# Mutations at the interface of an antibody Fv with endoribonuclease L-PSP

The starting design was an antibody Fv that sat against loops, a helix and a strand of endoribonuclease L-PSP, mainly through its heavy chain (HC), with little contact from its light chain (LC). All structures and binding outcomes described here were predicted by computation, and none came from an assay.

Target sequence: MKKISRNNPESMPKPVGNYSHITRVPKGAGLIVTSGQVGTDMNGEVPEQLNDQVANTFANMKKLLESEGLSHDSVIKVNIWATEEIDWDYFYTKWDEWFQGEYPSMTIAYISALGLPELKIEIELWCAEIE

Starting design: VH: QVQLVQSGAEVKKPGASVKVSCKASGYTFTAHWLNWVRQAPGQGLEWMGDISPYQGNKQYDKKFQGRVTMTRDTSISTAYMELSRLRSDDTAVYYCAREVGRPFYRQGFDVWGQGTTVTVSS VL: DIQMTQSPSFLSASVGDRVTITCRASQGISNNLAWYQQKPEKAPKRLIYAKFKDKSGVPSRFSGSGSGTEFTLTISSLQPEDFATYYCQQIYTDFLTFGQGTKLEIK

The predicted pose of the binder on its target:
Amino acid sequence: MKKISRNNPESMPKPVGNYSHITRVPKGAGLIVTSGQVGTDMNGEVPEQLNDQVANTFANMKKLLESEGLSHDSVIKVNIWATEEIDWDYFYTKWDEWFQGEYPSMTIAYISALGLPELKIEIELWCAEIE
Amino acid sequence: QVQLVQSGAEVKKPGASVKVSCKASGYTFTAHWLNWVRQAPGQGLEWMGDISPYQGNKQYDKKFQGRVTMTRDTSISTAYMELSRLRSDDTAVYYCAREVGRPFYRQGFDVWGQGTTVTVSS
Amino acid sequence: DIQMTQSPSFLSASVGDRVTITCRASQGISNNLAWYQQKPEKAPKRLIYAKFKDKSGVPSRFSGSGSGTEFTLTISSLQPEDFATYYCQQIYTDFLTFGQGTKLEIK
């Protein structure tokens, strides 16, 4: 049966963090990509603190995938942009809770600014759908 | 909360093998590499190797290659270290320890098991 | 392999003293170093990793400094519970090397 596979080849240095060096998507899988999600709430407001934006961003990503009938195991790539140093212990409480030991490929970049000055983190998902 | 609970003390004869278990609780078992460290009486800490519970990838220190096997059973959140062809100088306390990795930052070992005393005597 | 050398191997001090323990790496490791405290017949406890104190409530009298090849652990005013063996560990490579330890005893 065709399946998304996530691998850390033994020929590579071990990953520093919970992510996969390679995610392989089988032929014929559908591709679903999100716009970058940010920490806005239902009223359009952005909390001041980075960790509150992280929590809201994860909530928004979960809602967005659920609207497409997708779950954490559909995610193949996560791109993270942040304007401040991430509190990785807090971030990983959300990350580990969602991915439950099956971690996508991941990139993080620290940048000078996002689309609005109050935004401190933006996360984009790439997903695959197996049929 | 987060705990690593190891199997009980062992007394072995030279030439035998020992298998020490390390049961994790309070966190997602597959989210952290587990390390094995030993300490001979009156001596320092000696890293033996590690295992990824997610894929089972392993690294062994050169001193132990050929004698050590690290495994895990994700269904019961348990890691194992087996040391074969035991010698008297393998007498030590054996620890499992949870490694913390964050993107681009290793953080060392934040949680340790209580230790398992292995005595190798004739 | 990166070798970690601690000095001194043994230190005798009194309650209230200021103590420093040094750790030298055989090559540059930036700030990728951890410090552990081990009391007799107990598992080690992480005190410091890189530039951070462990969130488990490490007392403010413990501090770490240094980068590159030379690092220090400082205890600003020794308490009775601080008499233990201290280990450094390089956390720069995949093969995690410990220093040989520094035993801190009461004078």

Residues were numbered sequentially along each chain; those without an HC or LC label belong to the target. Lys14 lay against HC Trp33, formed salt bridges with HC Asp50 and HC Glu99, and hydrogen-bonded through its backbone to LC Asp94. CDR-H3 covered Trp88, Tyr92, Met106 and Ile108, while CDR-H2 reached Asn7, Asn8 and Glu102. Each candidate was made from, and compared with, the best design so far, termed the parent.

## 1. HC p.Arg102Lys

With HC p.Arg102Lys, predicted affinity fell sharply. The CDR-H3 arginine had rested on Trp88 and Tyr92 and formed a salt bridge with Asp89; the candidate could not be placed reliably. Lysine kept the charge, suggesting that arginine's flat guanidinium group, well suited to aromatic neighbors, also mattered.

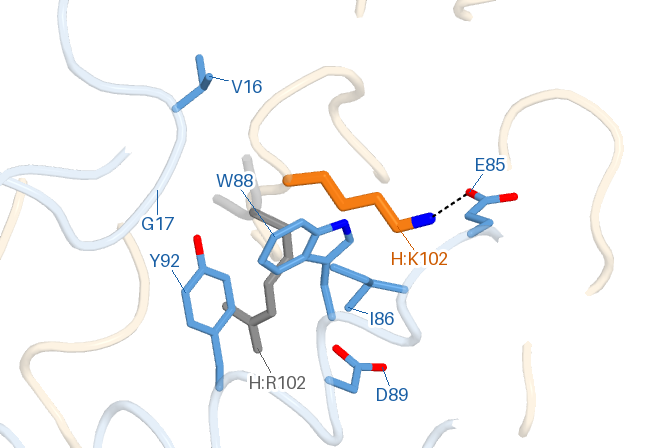
HC p.Arg102Lys near Trp88, Asp89 and Tyr92, with the old side chain gray, the new one orange and target residues blue. The close-ups each come from a single predicted structure, whose polar contacts are dashed; the text follows the consensus of the predictions, so the two can differ.

## 2. HC p.Arg102Gly and HC p.Pro103Glu

Together, HC p.Arg102Gly and HC p.Pro103Glu sent computed binding far down. No dependable pose emerged. Beyond losing the arginine, the loop lost a rigid proline that had lain against Trp88, Tyr92 and Met106. Added flexibility and an acid facing nonpolar surface could both have contributed.

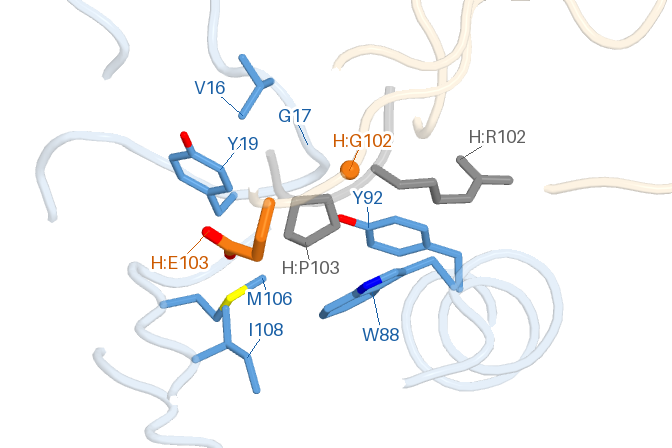
HC p.Arg102Gly and HC p.Pro103Glu beside Trp88, Tyr92 and Met106.

## 3. HC p.Trp33Asp and HC p.Asn57Arg

The candidate carrying HC p.Trp33Asp and HC p.Asn57Arg was predicted to bind much more weakly. In the parent, the CDR-H1 tryptophan supported Lys14 and the CDR-H2 asparagine bonded to the Asn8 backbone. The new geometry was uncertain, and loss of the ring could not be separated from introduction of the bulky arginine.

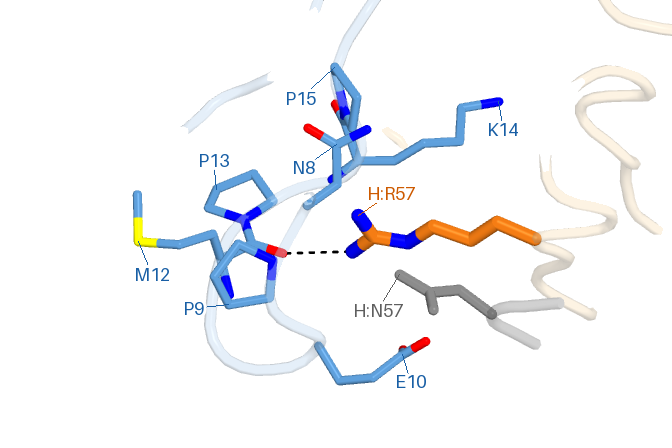
HC p.Asn57Arg near Asn8, Glu10 and Lys14.

## 4. HC p.Arg102Lys and LC p.Asp94Asn

Combining HC p.Arg102Lys with LC p.Asp94Asn was expected to reduce affinity greatly. Without a trustworthy pose, the fate of the CDR-L3 hydrogen bond to Lys14 was unknown. The lysine mutation, already unfavorable alone, could have accounted for the result.

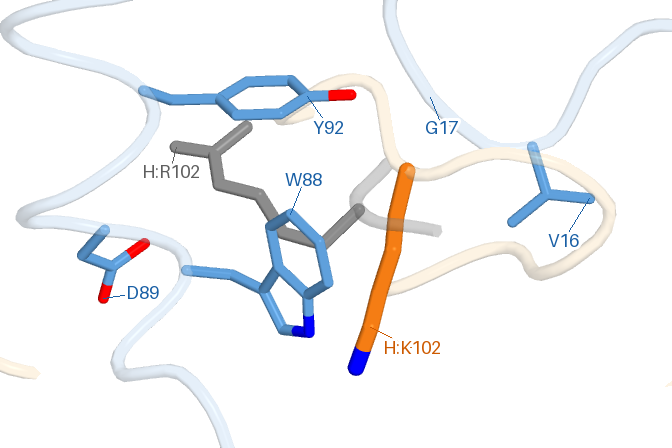
HC p.Arg102Lys overlaid on the parent's pose near Trp88, Asp89 and Tyr92.

## 5. HC p.Gln55Thr

HC p.Gln55Thr was computed to be strongly unfavorable. The CDR-H2 glutamine had hydrogen-bonded to Asn7 and to both the side chain and backbone of Asn8. The candidate's contacts were unresolved, but a short, branched threonine probably could not span this polar network.

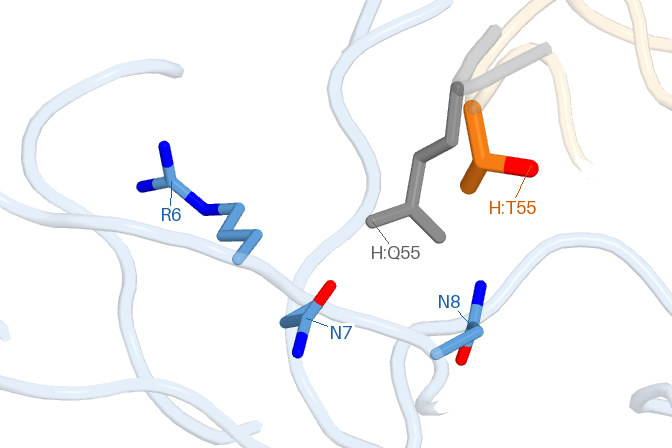
HC p.Gln55Thr overlaid on the parent's pose beside Arg6, Asn7 and Asn8.

## 6. HC p.Tyr54Ser

Predicted affinity rose with HC p.Tyr54Ser, and this candidate became the parent. The CDR-H2 tyrosine had leaned on Glu102, whereas serine only grazed Gly101. HC Thr30 gained a hydrogen bond to the Gly101 backbone, although HC Gln55 lost its bond to Asn7. Removing the ring may have let CDR-H1 settle against this target loop.

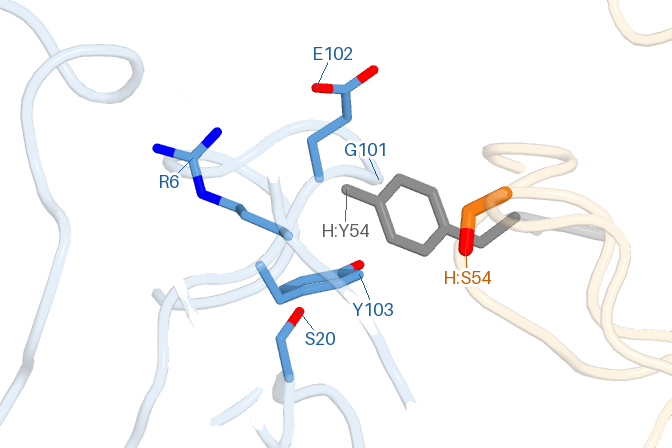
HC p.Tyr54Ser near Gly101, Glu102 and Tyr103.

## 7. HC p.Thr30Lys

Computed binding went up markedly with HC p.Thr30Lys, which was carried forward. Lysine gave up threonine's hydrogen bond to Gly101 but stayed against that residue and formed a salt bridge with Glu102. HC Ser54 now bonded to the Gly101 backbone instead. The benefit plausibly came from adding a charge pair while keeping that backbone engaged.

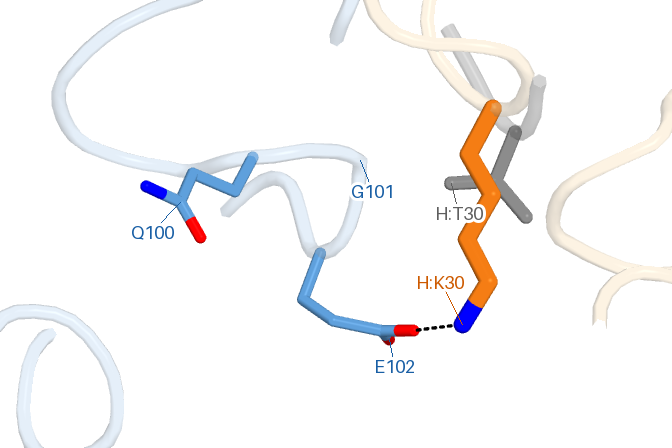
HC p.Thr30Lys beside Gln100, Gly101 and Glu102.

## 8. HC p.Gly101Ala and HC p.Phe104Tyr

When HC p.Gly101Ala and HC p.Phe104Tyr were introduced, predicted affinity fell steeply. Alanine, like glycine, only skimmed the target. Tyrosine retained the Ile108 contact and added packing and a backbone-to-backbone hydrogen bond with Val16. However, HC Glu99 lost its Lys14 salt bridge, HC Gln55 a hydrogen bond to Asn8, and HC Arg106 its Val16 contact. These losses apparently outweighed the gains, though neither mutation could be blamed individually.

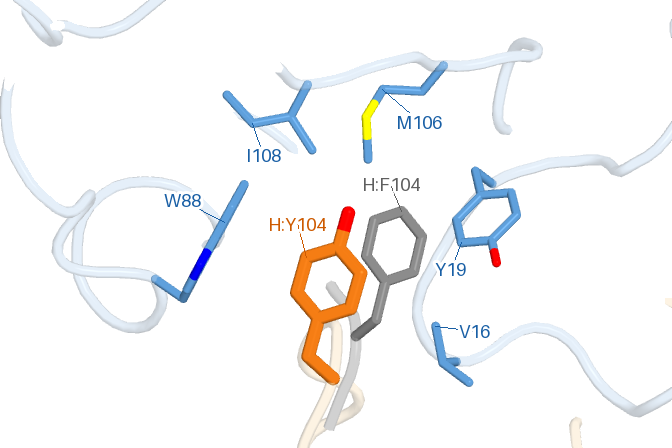
HC p.Phe104Tyr near Val16, Tyr19 and Ile108.

## 9. LC p.Asp94Ser

The LC p.Asp94Ser candidate was predicted to bind more weakly. Serine still touched Lys14 but lacked aspartate's hydrogen bond to its backbone, and HC Gln107 lost a bond to Asp89. The longer, negatively charged side chain seemed the better partner for this lysine-bearing loop.

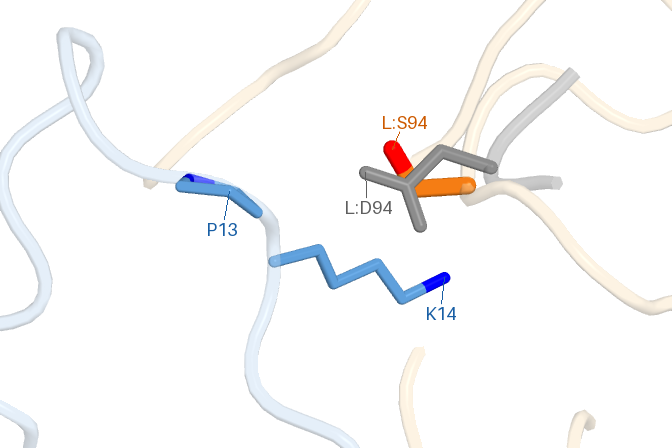
LC p.Asp94Ser beside Pro13 and Lys14.

## 10. HC p.Arg102Glu

The charge reversal HC p.Arg102Glu was computed to be highly unfavorable. Glutamate lay against Trp88 and hydrogen-bonded to it, but the Tyr92 contact and Asp89 salt bridge disappeared. HC Pro103 also parted from Tyr92, and HC Phe104 from Ile108. Repulsion from Asp89 may have displaced the loop.

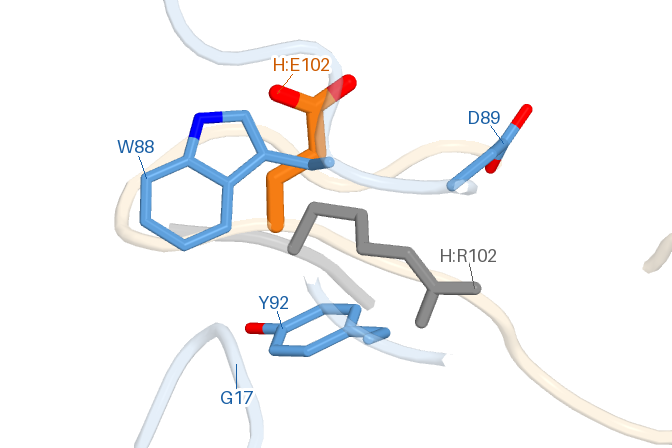
HC p.Arg102Glu near Trp88, Asp89 and Tyr92.

## 11. HC p.Ala31Leu

Computed binding went down sharply with HC p.Ala31Leu. The CDR-H1 alanine had hydrogen-bonded to Asn18 through its backbone, and no reliable complex was obtained with leucine. Such a close backbone approach probably left little room for a larger side chain.

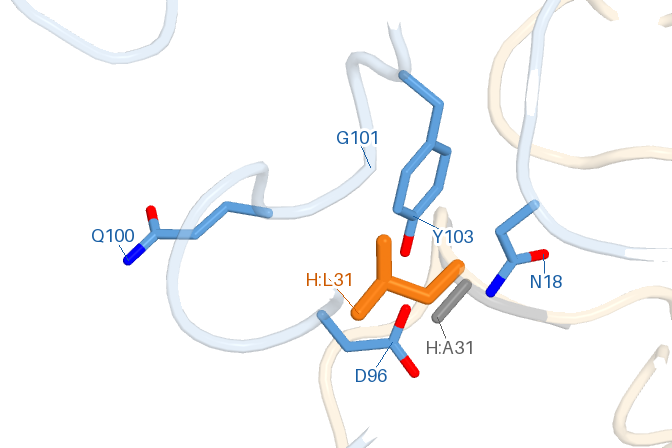
HC p.Ala31Leu overlaid on the parent's pose near Asn18, Asp96 and Tyr103.

## 12. HC p.Arg102Met

HC p.Arg102Met was expected to reduce affinity severely. Its binding geometry remained uncertain. Methionine offered a long side chain for Trp88 and Tyr92 but no charge for Asp89. Taken with the lysine result, this suggested that neither nonpolar bulk nor positive charge alone could replace arginine.

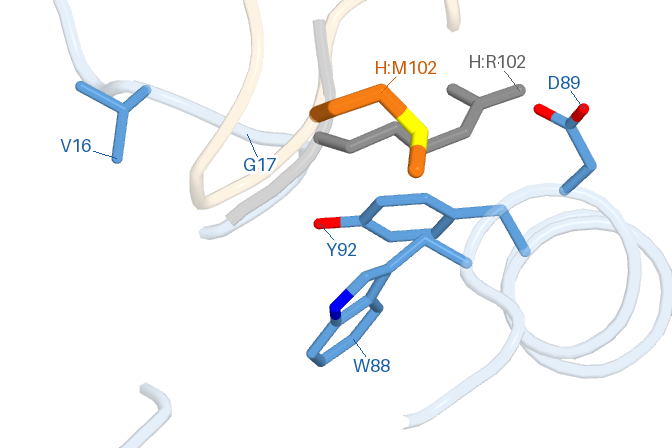
HC p.Arg102Met beside Trp88, Asp89 and Tyr92.

## 13. HC p.Thr28His

HC p.Thr28His left predicted affinity essentially unchanged, and the parent was retained. Histidine kept threonine's contact with Gln100 and extended to Asp96, but this wider CDR-H1 footprint brought no evident benefit.

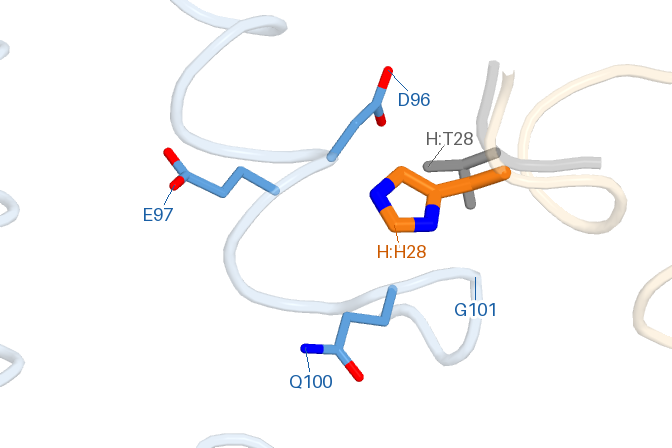
HC p.Thr28His near Asp96 and Gln100.

## 14. HC p.Thr28Ile and HC p.Gly101Leu

With HC p.Thr28Ile and HC p.Gly101Leu, the Fv was predicted to bind more tightly, and both were kept. Isoleucine touched Asp96 as well as Gln100. Leucine reached Lys14, whereas glycine had merely brushed Gly17 and Tyr92. Since histidine had contacted the same residues as isoleucine without benefit, leucine packing along the lysine was a plausible explanation, but neither mutation was tested alone.

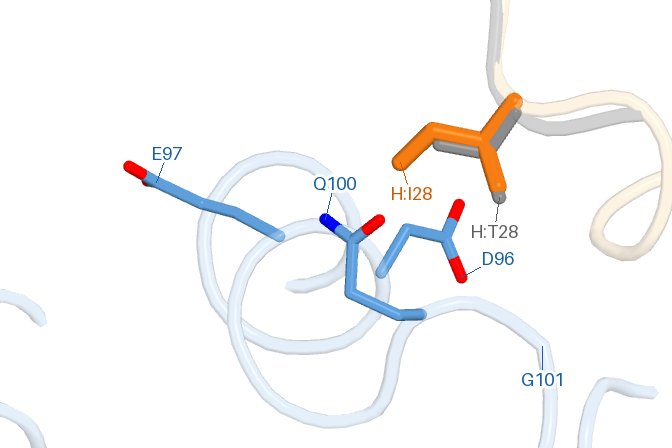
HC p.Thr28Ile beside Asp96 and Gln100.

## 15. HC p.Lys58Thr and HC p.Phe104Tyr

Computed binding held about steady with HC p.Lys58Thr and HC p.Phe104Tyr, so neither was adopted. HC position 58 made no lasting target contact with either side chain. Tyrosine preserved phenylalanine's packing against Tyr19 and Ile108 and added Met106, while HC Gln55 lost a hydrogen bond to Ser20.

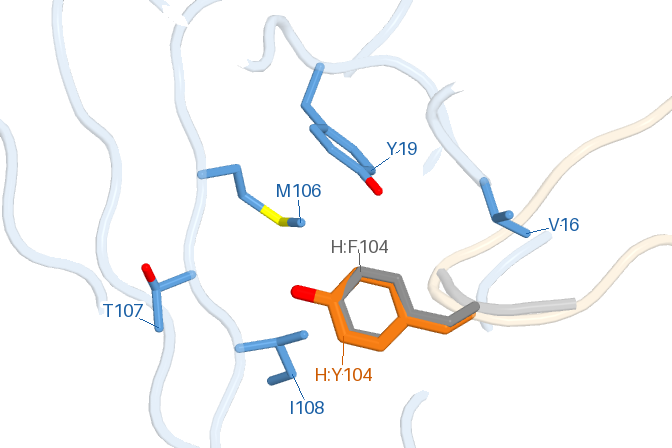
HC p.Phe104Tyr near Tyr19, Met106 and Ile108.

## 16. HC p.Phe104Tyr

Alone, HC p.Phe104Tyr made little difference to predicted affinity and was not retained. The ring again added Met106 to its contacts with Tyr19 and Ile108. The hydroxyl thus appeared tolerated here, suggesting that the loss in candidate 8 depended on HC Ala101 or on that earlier parent.

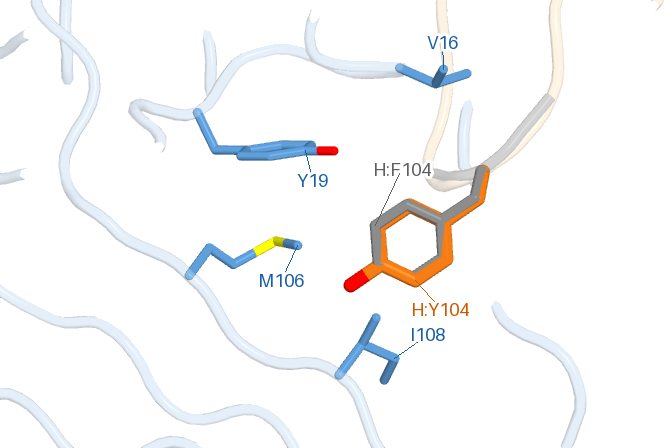
HC p.Phe104Tyr among Val16, Tyr19, Met106 and Ile108.

## The final design and the target's preferences

Candidate 14 was the best overall and was predicted to bind far more tightly than the starting design. It carried HC p.Thr28Ile, HC p.Thr30Lys, HC p.Tyr54Ser and HC p.Gly101Leu.

Final design: VH: QVQLVQSGAEVKKPGASVKVSCKASGYIFKAHWLNWVRQAPGQGLEWMGDISPSQGNKQYDKKFQGRVTMTRDTSISTAYMELSRLRSDDTAVYYCAREVLRPFYRQGFDVWGQGTTVTVSS VL: DIQMTQSPSFLSASVGDRVTITCRASQGISNNLAWYQQKPEKAPKRLIYAKFKDKSGVPSRFSGSGSGTEFTLTISSLQPEDFATYYCQQIYTDFLTFGQGTKLEIK

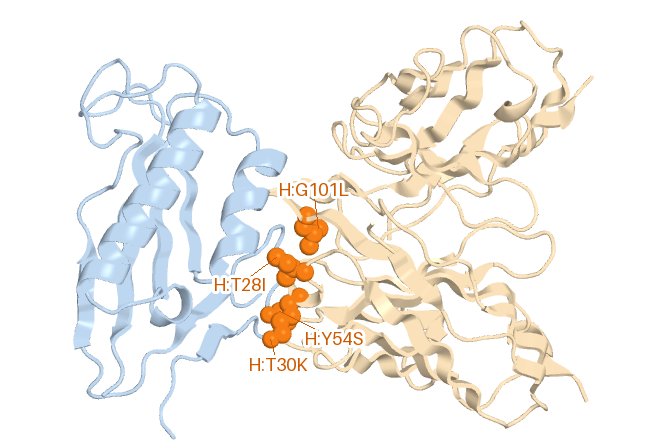
The final complex, with the target pale blue, the binder pale orange and side chains differing from the start as orange spheres.

The predictions favored arginine at HC 102, matching Trp88, Tyr92 and Asp89 at once. Beside it, HC Pro103 and either phenylalanine or tyrosine at HC 104 covered the nonpolar surface. At the target's Gly101–Glu102 loop, they favored a small serine at HC 54 followed by a positively charged lysine at HC 30. They also preferred a compact alanine at HC 31 and glutamine's long, polar side chain at HC 55.

Around Lys14, the favored arrangement combined acids at HC 50, HC 99 and LC 94 with packing from HC Trp33 and HC Leu101, the latter supported only jointly with HC Ile28. The predictions argued against replacing HC Arg102, enlarging HC Ala31, shortening HC Gln55 or LC Asp94, and gaining new packing at the expense of established salt bridges.